Researcher: How does a nanobody grip a surface that mixes acidic and basic side chains with greasy patches and exposed backbone? The target is a GNAT acetyltransferase, a toxin component from Bifidobacteriaceae.

Target sequence: MNEFLPPRRLEENDDIAGFESGLPVVDDWLHNRGLRAQRNGTAVVYASWEKNGPLAGFYTLGAYSVSRDEISGGWMRRNAPKRVPVILLGMLGVDIRYQRSGIGKHLLRDAILRASSAASVIGAKALIVEPAGGSDPFYRKYGFQEIPGTGYLYVKLER

Starting nanobody: QVQLAESGGGLVQAGGSLRLSCAASGRTSDLSYMGWFRQAPGKERDFVAGIRLYDGKTYYADSVKGRFTITRDNYKNTLYLQMDSLKPEDTAVYYCKGRKFLGLTLQPDAVWGQGTLVTVSS

Predicted complex (target, then binder):
């Protein structure tokens, strides 16, 4: 039974070299861009380790907005300004060694809680994600819904 | 670093068909979604159809479902819009759009083509 530590901000000296989610866009971003994005203030990387083990998974959060003209209908478009303020779940990756071990849910619950906390301080209509690699069923299982026409999913943020 | 070029617009009578093409060049591997939008004179640009590139899932505005078909040739990096049963209200400038995977972008960037005019006469 794997035990995973609470997600925390990625640090410059963390050992991430062995991480492989199986999705090249996710793996390349973590290895080559993640710390730079964090230093530049454009995203925050939250990572979880197996207790006494390697990096097991991560997600990113950032500020974003969706253009209203991209949305073909639904709640996200209703009474929206031209740019709809949102919090972006940029990526969520789980190392292949730990897939189906519950860490994905662990990361997603943490992401939603942090996004809800941020939304209580600044304006954000939803937490959104663009699923990668066939991960739509995972997000839908945890309450995410399609933003019509966009290929994005969202969940409402509670205060 | 992505460039999009539309072609295939023209004049067609109601009930006719046209096929639009959008050639993508440059760093096209960063794209996760491509789509078609249109703008009629005096109106806002509206969504027409889109395709998610990793699995090919398609999206259509209600007004074009059953008449328009979006496809992509991954080898040629070309997006197509087959437009059948055209109506005068389909008259617009049609724009191709490319969008990077949202997790990669540091800016809300979409790439747009210059547009191609479709005129449907009654």
């Amino acid at each position: 039974m794997n035990e995973f530590l609470p997600p925390r901000r990625l640090e410059e000296n963390d050992d991430i070299a062995g991480f492989e989610s199986g999705l090249p866009v996710v793996d390349d971003w973590l290895h080559n861009r993640g710390l730079r994005a964090q230093r530049n203030g454009t995203a925050v990387v939250y990572a979880s380790w197996e207790k006494n083990g390697p990096l097991a998974g991560f997600y990113t959060l950032g500020a974003y907005s969706v253009s209203r003209d991209e949305i073909s209908g639904g709640w996200m478009r209703r009474n929206a300004p031209k740019r709809v303020p949102v919090i972006l779940l940029g990526m969520l990756g789980v190392d292949i060694r730990y897939q189906r071990s519950g860490i994905g849910k662990h990361l997603l619950r943490d992401a939603i809680l942090r996004a809800s906390s941020a939304a209580s301080v600044i304006g954000a209509k939803a937490l959104i994600v663009e699923p990668a690699g066939g991960s739509d069923p995972f997000y839908r299982k945890y309450g995410f819904q399609e933003i019509p026409g966009t290929g994005y999913l969202y969940v409402k943020l509670e205060r | 670093q992505v460039q999009l070029a539309e072609s295939g617009g023209g004049l067609v009578q109601a009930g006719g068909s046209l096929r639009l093409s959008c050639a993508a060049s440059g760093r096209t591997s960063d794209l996760s979604y491509m789509g078609w939008f249109r703008q009629a004179p005096g109106k806002e640009r509206d969504f027409v159809a889109g395709i998610r590139l990793y699995d090919g899932k398609t999206y259509y505005a209600d007004s074009v479902k059953g008449r328009f078909t979006i496809t992509r040739d991954n080898y040629k990096n070309t997006l197509y819009l087959q437009m059948d049963s055209l109506k005068p209200e389909d008259t617009a400038v049609y724009y191709c759009k490319g969008r990077k995977f949202l997790g990669l972008t540091l800016q809300p960037d979409a790439v747009w083509g210059q547009g191609t005019l479709v005129t449907v006469s009654s």

Numbering runs sequentially along each chain, without an antibody scheme.

Modeller: Every structure and outcome here is a computed prediction, untested by experiment. Each trial is compared with the incumbent, the best design so far.

Researcher: The binder's R52, in CDR2, forms a salt bridge with target D136. Does the R52P variant lose affinity?

Modeller: Yes, predicted affinity is lost. Proline packs against target G151 but cannot replace the charge pair, and the binder's acidic D55 now lies near D136. Both changes probably hurt, and arginine stays.

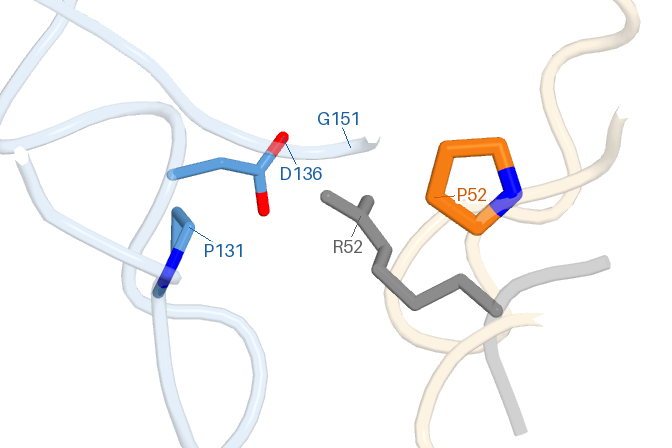
R52P beside target P131, D136 and G151, with the old side chain gray, the new one orange and target residues blue. These views use one predicted model apiece and draw its polar contacts as dashes; a bond that most other predictions lack is treated as absent in the text.

Researcher: The binder's nearby Y54 lies against target G133 and G134 and hydrogen-bonds to D136. Does Y54S raise, lower or preserve binding?

Modeller: It roughly preserves predicted binding. Serine makes no steady contact, so the tyrosine's interactions seem dispensable. With nothing gained, the incumbent stands.

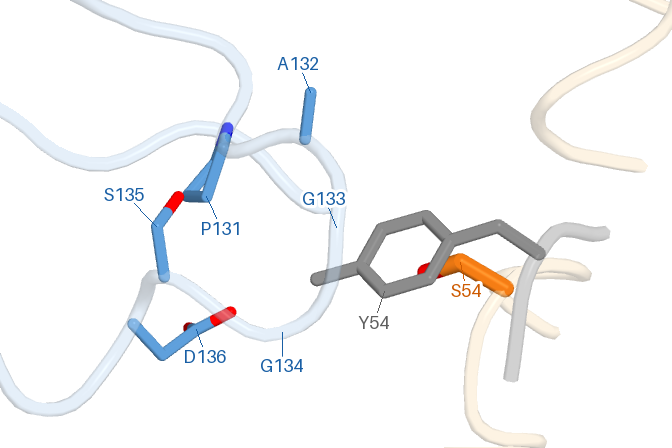
Y54S beside the target stretch from P131 to D136.

Researcher: K57, also in CDR2, pairs with target E146 but sits near the like-charged R140. Does K57N render the binder less effective?

Modeller: Yes, it is predicted to bind less well. Asparagine only grazes target D136. The salt bridge is apparently worth more than relief from the repulsion, so lysine remains.

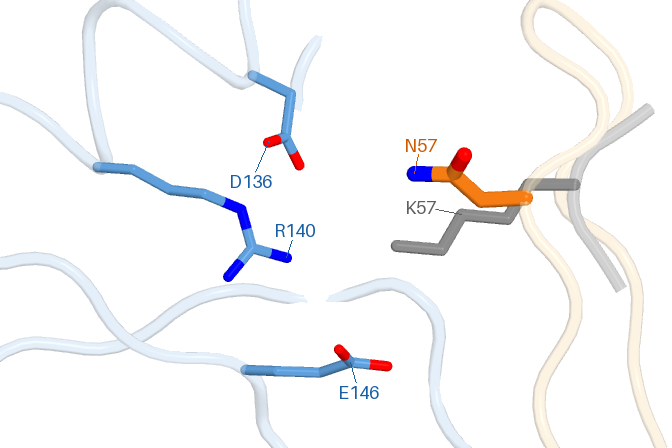
K57N with target D136, R140 and E146.

Researcher: The binder's Y59 rests on target G149 and G151. Does the Y59D variant lose affinity?

Modeller: Yes, modelled affinity falls. Aspartate hydrogen-bonds to the backbone of G149 but gives up the packing. Glycines leave backbone exposed, which a broad ring probably covers better than a short, charged group. Y59 is kept.

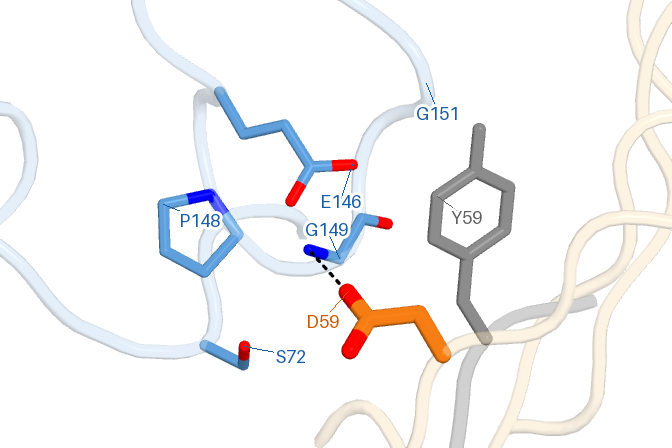
Y59D with target S72, E146, P148, G149 and G151.

Researcher: Consider D30S+L104S+D109E. The binder's D30, in CDR1, and D109, in CDR3, have no steady contacts, while L104, in CDR3, packs on target V25 and W29. What happens to binding?

Modeller: It is predicted to rise, and this becomes the incumbent. S104 hydrogen-bonds through its backbone to target R33, while S30 and E109 still make no steady contact. Elsewhere in CDR3, L102 leaves target I128 and L106 leaves target T42. The loop may be settling differently, but no single substitution can take the credit.

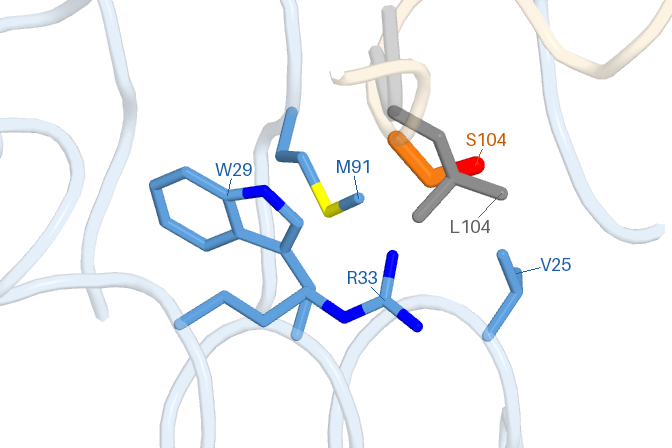
L104S with target V25, W29, R33 and M91.

Researcher: In CDR3, L102 packs on target Y64, L88, E130 and Y152, and its backbone hydrogen-bonds to E130. Does L102D render the binder less effective?

Modeller: No, the prediction makes it more effective, and it is carried forward. D102 itself has no steady contact. However, the backbones of binder G103 and S104 now hydrogen-bond to target W29, and S104 gains a bond to target R33. Aspartate would be costly to bury where leucine sat, so it plausibly favors another loop arrangement. The benefit looks indirect.

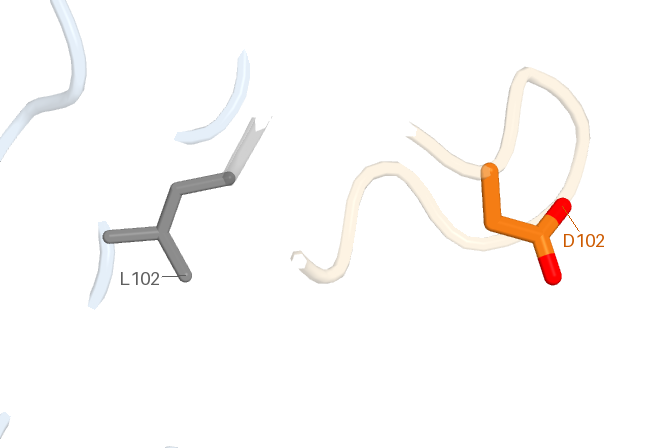
L102D, with the old binder laid onto the new pose and no target residue close enough to draw.

Researcher: The binder's L106 now packs on target W29, T60, G90 and M91. Does the L106G variant lose affinity?

Modeller: No, it gains predicted affinity and becomes the incumbent. Glycine only brushes target W29, L88 and G90, but binder F101 now packs on W29 and M91, and the backbone of binder T105 bonds to target T42. Removing the leucine seems to make room for the phenylalanine, outweighing the hydrogen bonds that S104 loses.

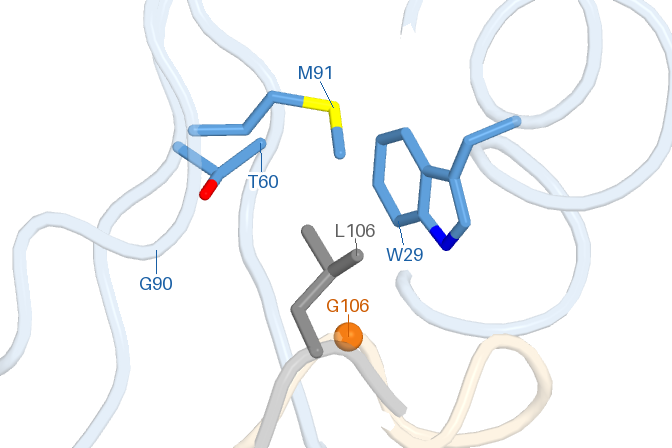
L106G with target W29, T60, G90 and M91.

Researcher: In CDR1, S32 hydrogen-bonds to target E130. Consider S32R: does it raise, lower or preserve binding?

Modeller: It preserves it, by prediction, so serine stays. Arginine packs against E130 and forms a salt bridge, while binder R52 comes near the like-charged target R140. E130 already pairs with binder R99, so a second positive partner may add little.

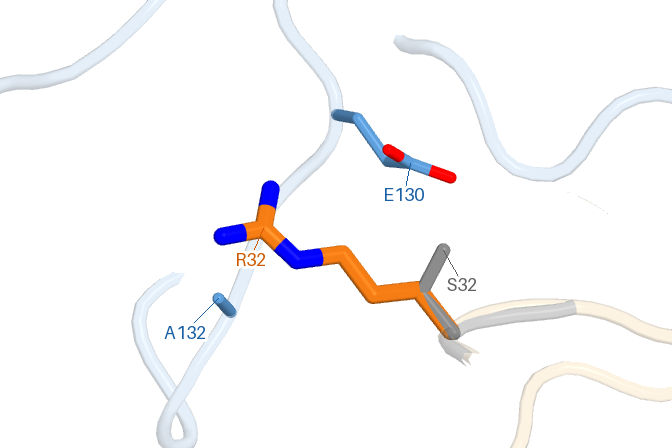
S32R with target E130 and A132.

Researcher: In the incumbent, Y54 packs only on target G134. Does Y54H render the binder less effective?

Modeller: No, it is modelled as about equally effective and is not adopted. Histidine skims the target's P131 to G134 stretch and D136. As with serine, this suggests that little depends on the side chain here.

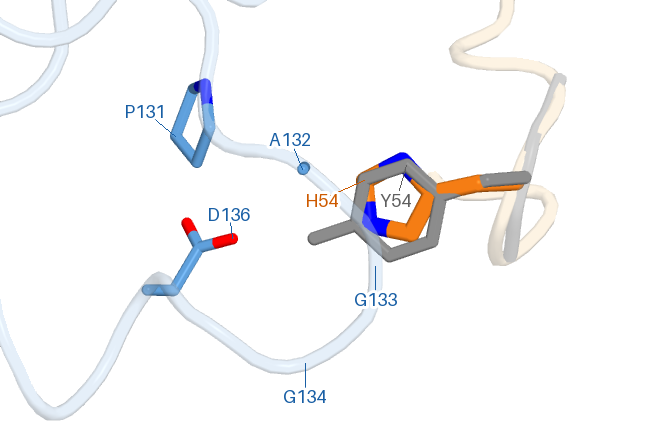
Y54H with target P131, A132, G133, G134 and D136.

Researcher: The binder's G103 hydrogen-bonds through its backbone to target W29. Does the G103E variant lose affinity?

Modeller: No, predicted affinity is preserved. Glutamate keeps that bond and adds a salt bridge to target R33. The cost of stripping water from the charges may cancel the benefit. The incumbent keeps its glycine.

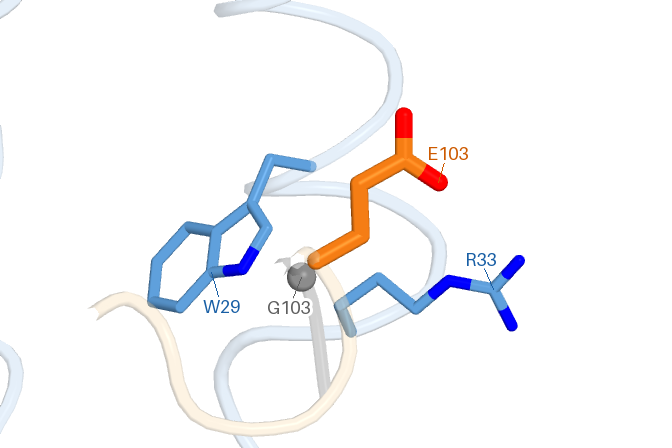
G103E with target W29 and R33.

Researcher: Return to the binder's S32 and its hydrogen bond with target E130. Does S32N raise, lower or preserve binding?

Modeller: Computed binding is about the same, and the incumbent holds. Asparagine rests against E130 without the hydrogen bond, so that bond is probably a minor contribution.

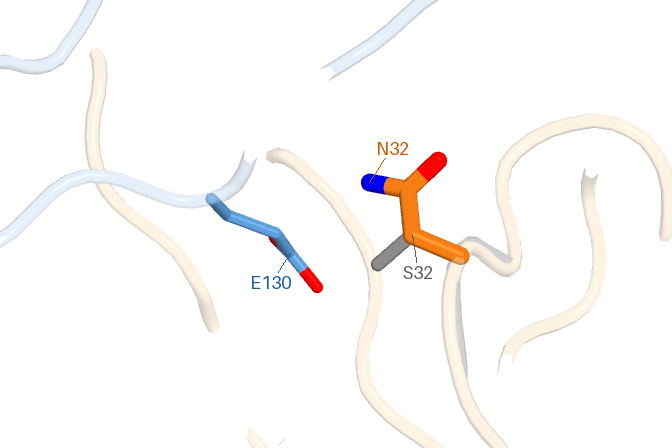
S32N beside target E130.

Researcher: Next is S32H+Y33N+F101M. Besides S32 bonding to target E130, the binder's Y33 covers target G149, T150 and G151 and bonds to the G149 backbone, while F101 packs on target W29 and M91. Does this render the binder less effective?

Modeller: Yes, far less effective in the prediction, so none is kept. All three replacements make only glancing contact: H32 with target E130, N33 with E130, T150 and G151, and M101 with G90 and M91. Since position 32 tolerates other substitutions, the two lost aromatic rings are the likelier cause, though neither is tested alone.

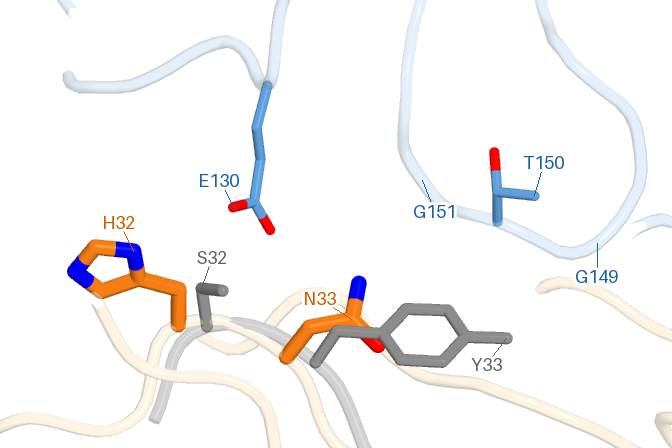
Y33N and S32H with target E130, G149, T150 and G151.

Researcher: The binder's Y59 still lies across target G149 and G151. Does the Y59I variant lose affinity?

Modeller: Yes, affinity is expected to drop, and tyrosine stays. Isoleucine packs on G149 but misses G151. Both it and aspartate fall short, which suggests that the ring's reach and flat shape matter more than greasiness alone.

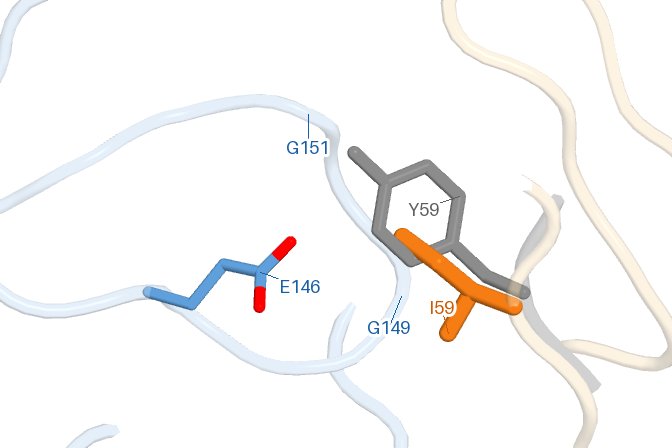
Y59I with target E146, G149 and G151.

Researcher: Consider T105S+G106E+P108L in CDR3. T105 packs on target T42 and bonds to it through the backbone, and G106 brushes target W29, L88 and G90. P108 packs on target Y64 and L88, with a backbone bond to Y64. Does binding rise, fall or hold?

Modeller: Predicted binding falls sharply, and the set is dropped. S105 still bonds to T42, L108 retains the proline's contacts, and E106 bonds to target N40 and T42. Yet binder F101 and G103 both lose W29, and binder Q107 loses its bond to T42. Filling position 106 or removing the rigid proline may unsettle the loop, but the effects cannot be separated.

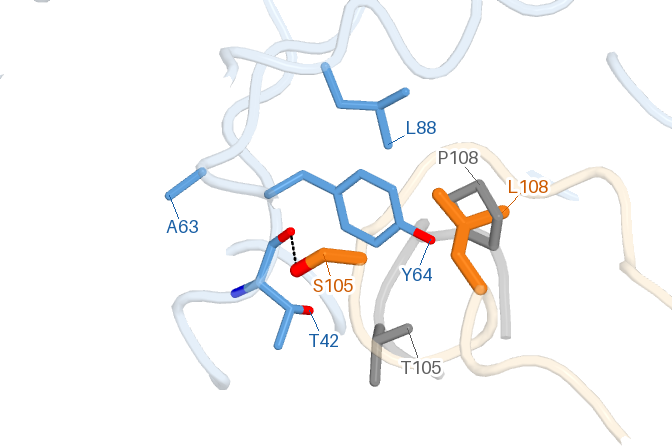
T105S and P108L with target T42, A63, Y64 and L88, the old binder laid onto the new pose.

Researcher: Take S32K+Y54N+R99Y. The binder's S32 bonds to target E130, and Y54 rests on target G134. R99, in CDR3, forms a salt bridge with E130, bonds to the backbone of target T150 and packs on target Y152. Does this render the binder less effective?

Modeller: Yes, it is predicted to be far less effective. The variant cannot be placed reliably on the target, so there are no new contacts to interpret. Positions 32 and 54 tolerate other single substitutions, making the loss of R99 the main suspect, though that is only an inference.

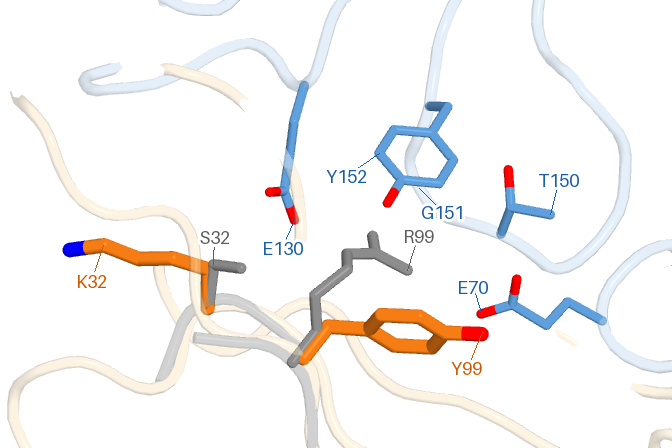
R99Y and S32K with target E70, E130, T150, G151 and Y152, the variant laid onto the earlier design's pose.

Researcher: Which design is best overall?

Modeller: The one carrying D30S+L102D+L104S+L106G+D109E. It is predicted to bind far better than the start, with a confidently modelled interface.

Final nanobody: QVQLAESGGGLVQAGGSLRLSCAASGRTSSLSYMGWFRQAPGKERDFVAGIRLYDGKTYYADSVKGRFTITRDNYKNTLYLQMDSLKPEDTAVYYCKGRKFDGSTGQPEAVWGQGTLVTVSS

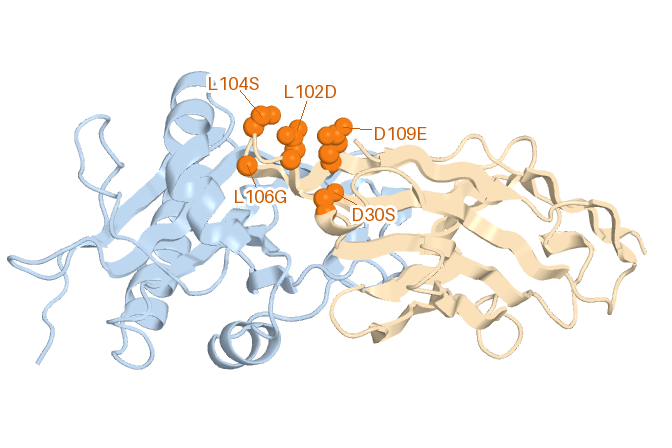
The final complex, target pale blue and binder pale orange, with side chains that differ from the start as orange spheres.

Researcher: What does this target want from a binder?

Modeller: The predictions favor positive side chains facing its acids: binder R52 at target D136, K57 at E146 and, on less direct evidence, R99 at E130. They also favor aromatic rings over the target's G149 to G151 loop, from binder Y59 and probably Y33.

In CDR3, they favor aspartate over leucine at 102 and glycine at 106, apparently letting F101 reach target W29 and M91. Binder G103, T105, Q107 and P108 supply hydrogen bonds to target W29, T42, A63 and Y64, with Q107 and P108 also packing on Y64 and L88. The framework's F37, E44, R45, F47 and K97 meet target R68, D69, E70 and S72, although no trial probes them.

Binder positions 32, 54 and 103 appear tolerant, and extra salt bridges at 32 or 103 bring no predicted gain. The predictions argue against removing the established charge pairs, shrinking the aromatics at 59 and probably 33 and 101, or keeping a bulky CDR3 side chain merely because it touches the target.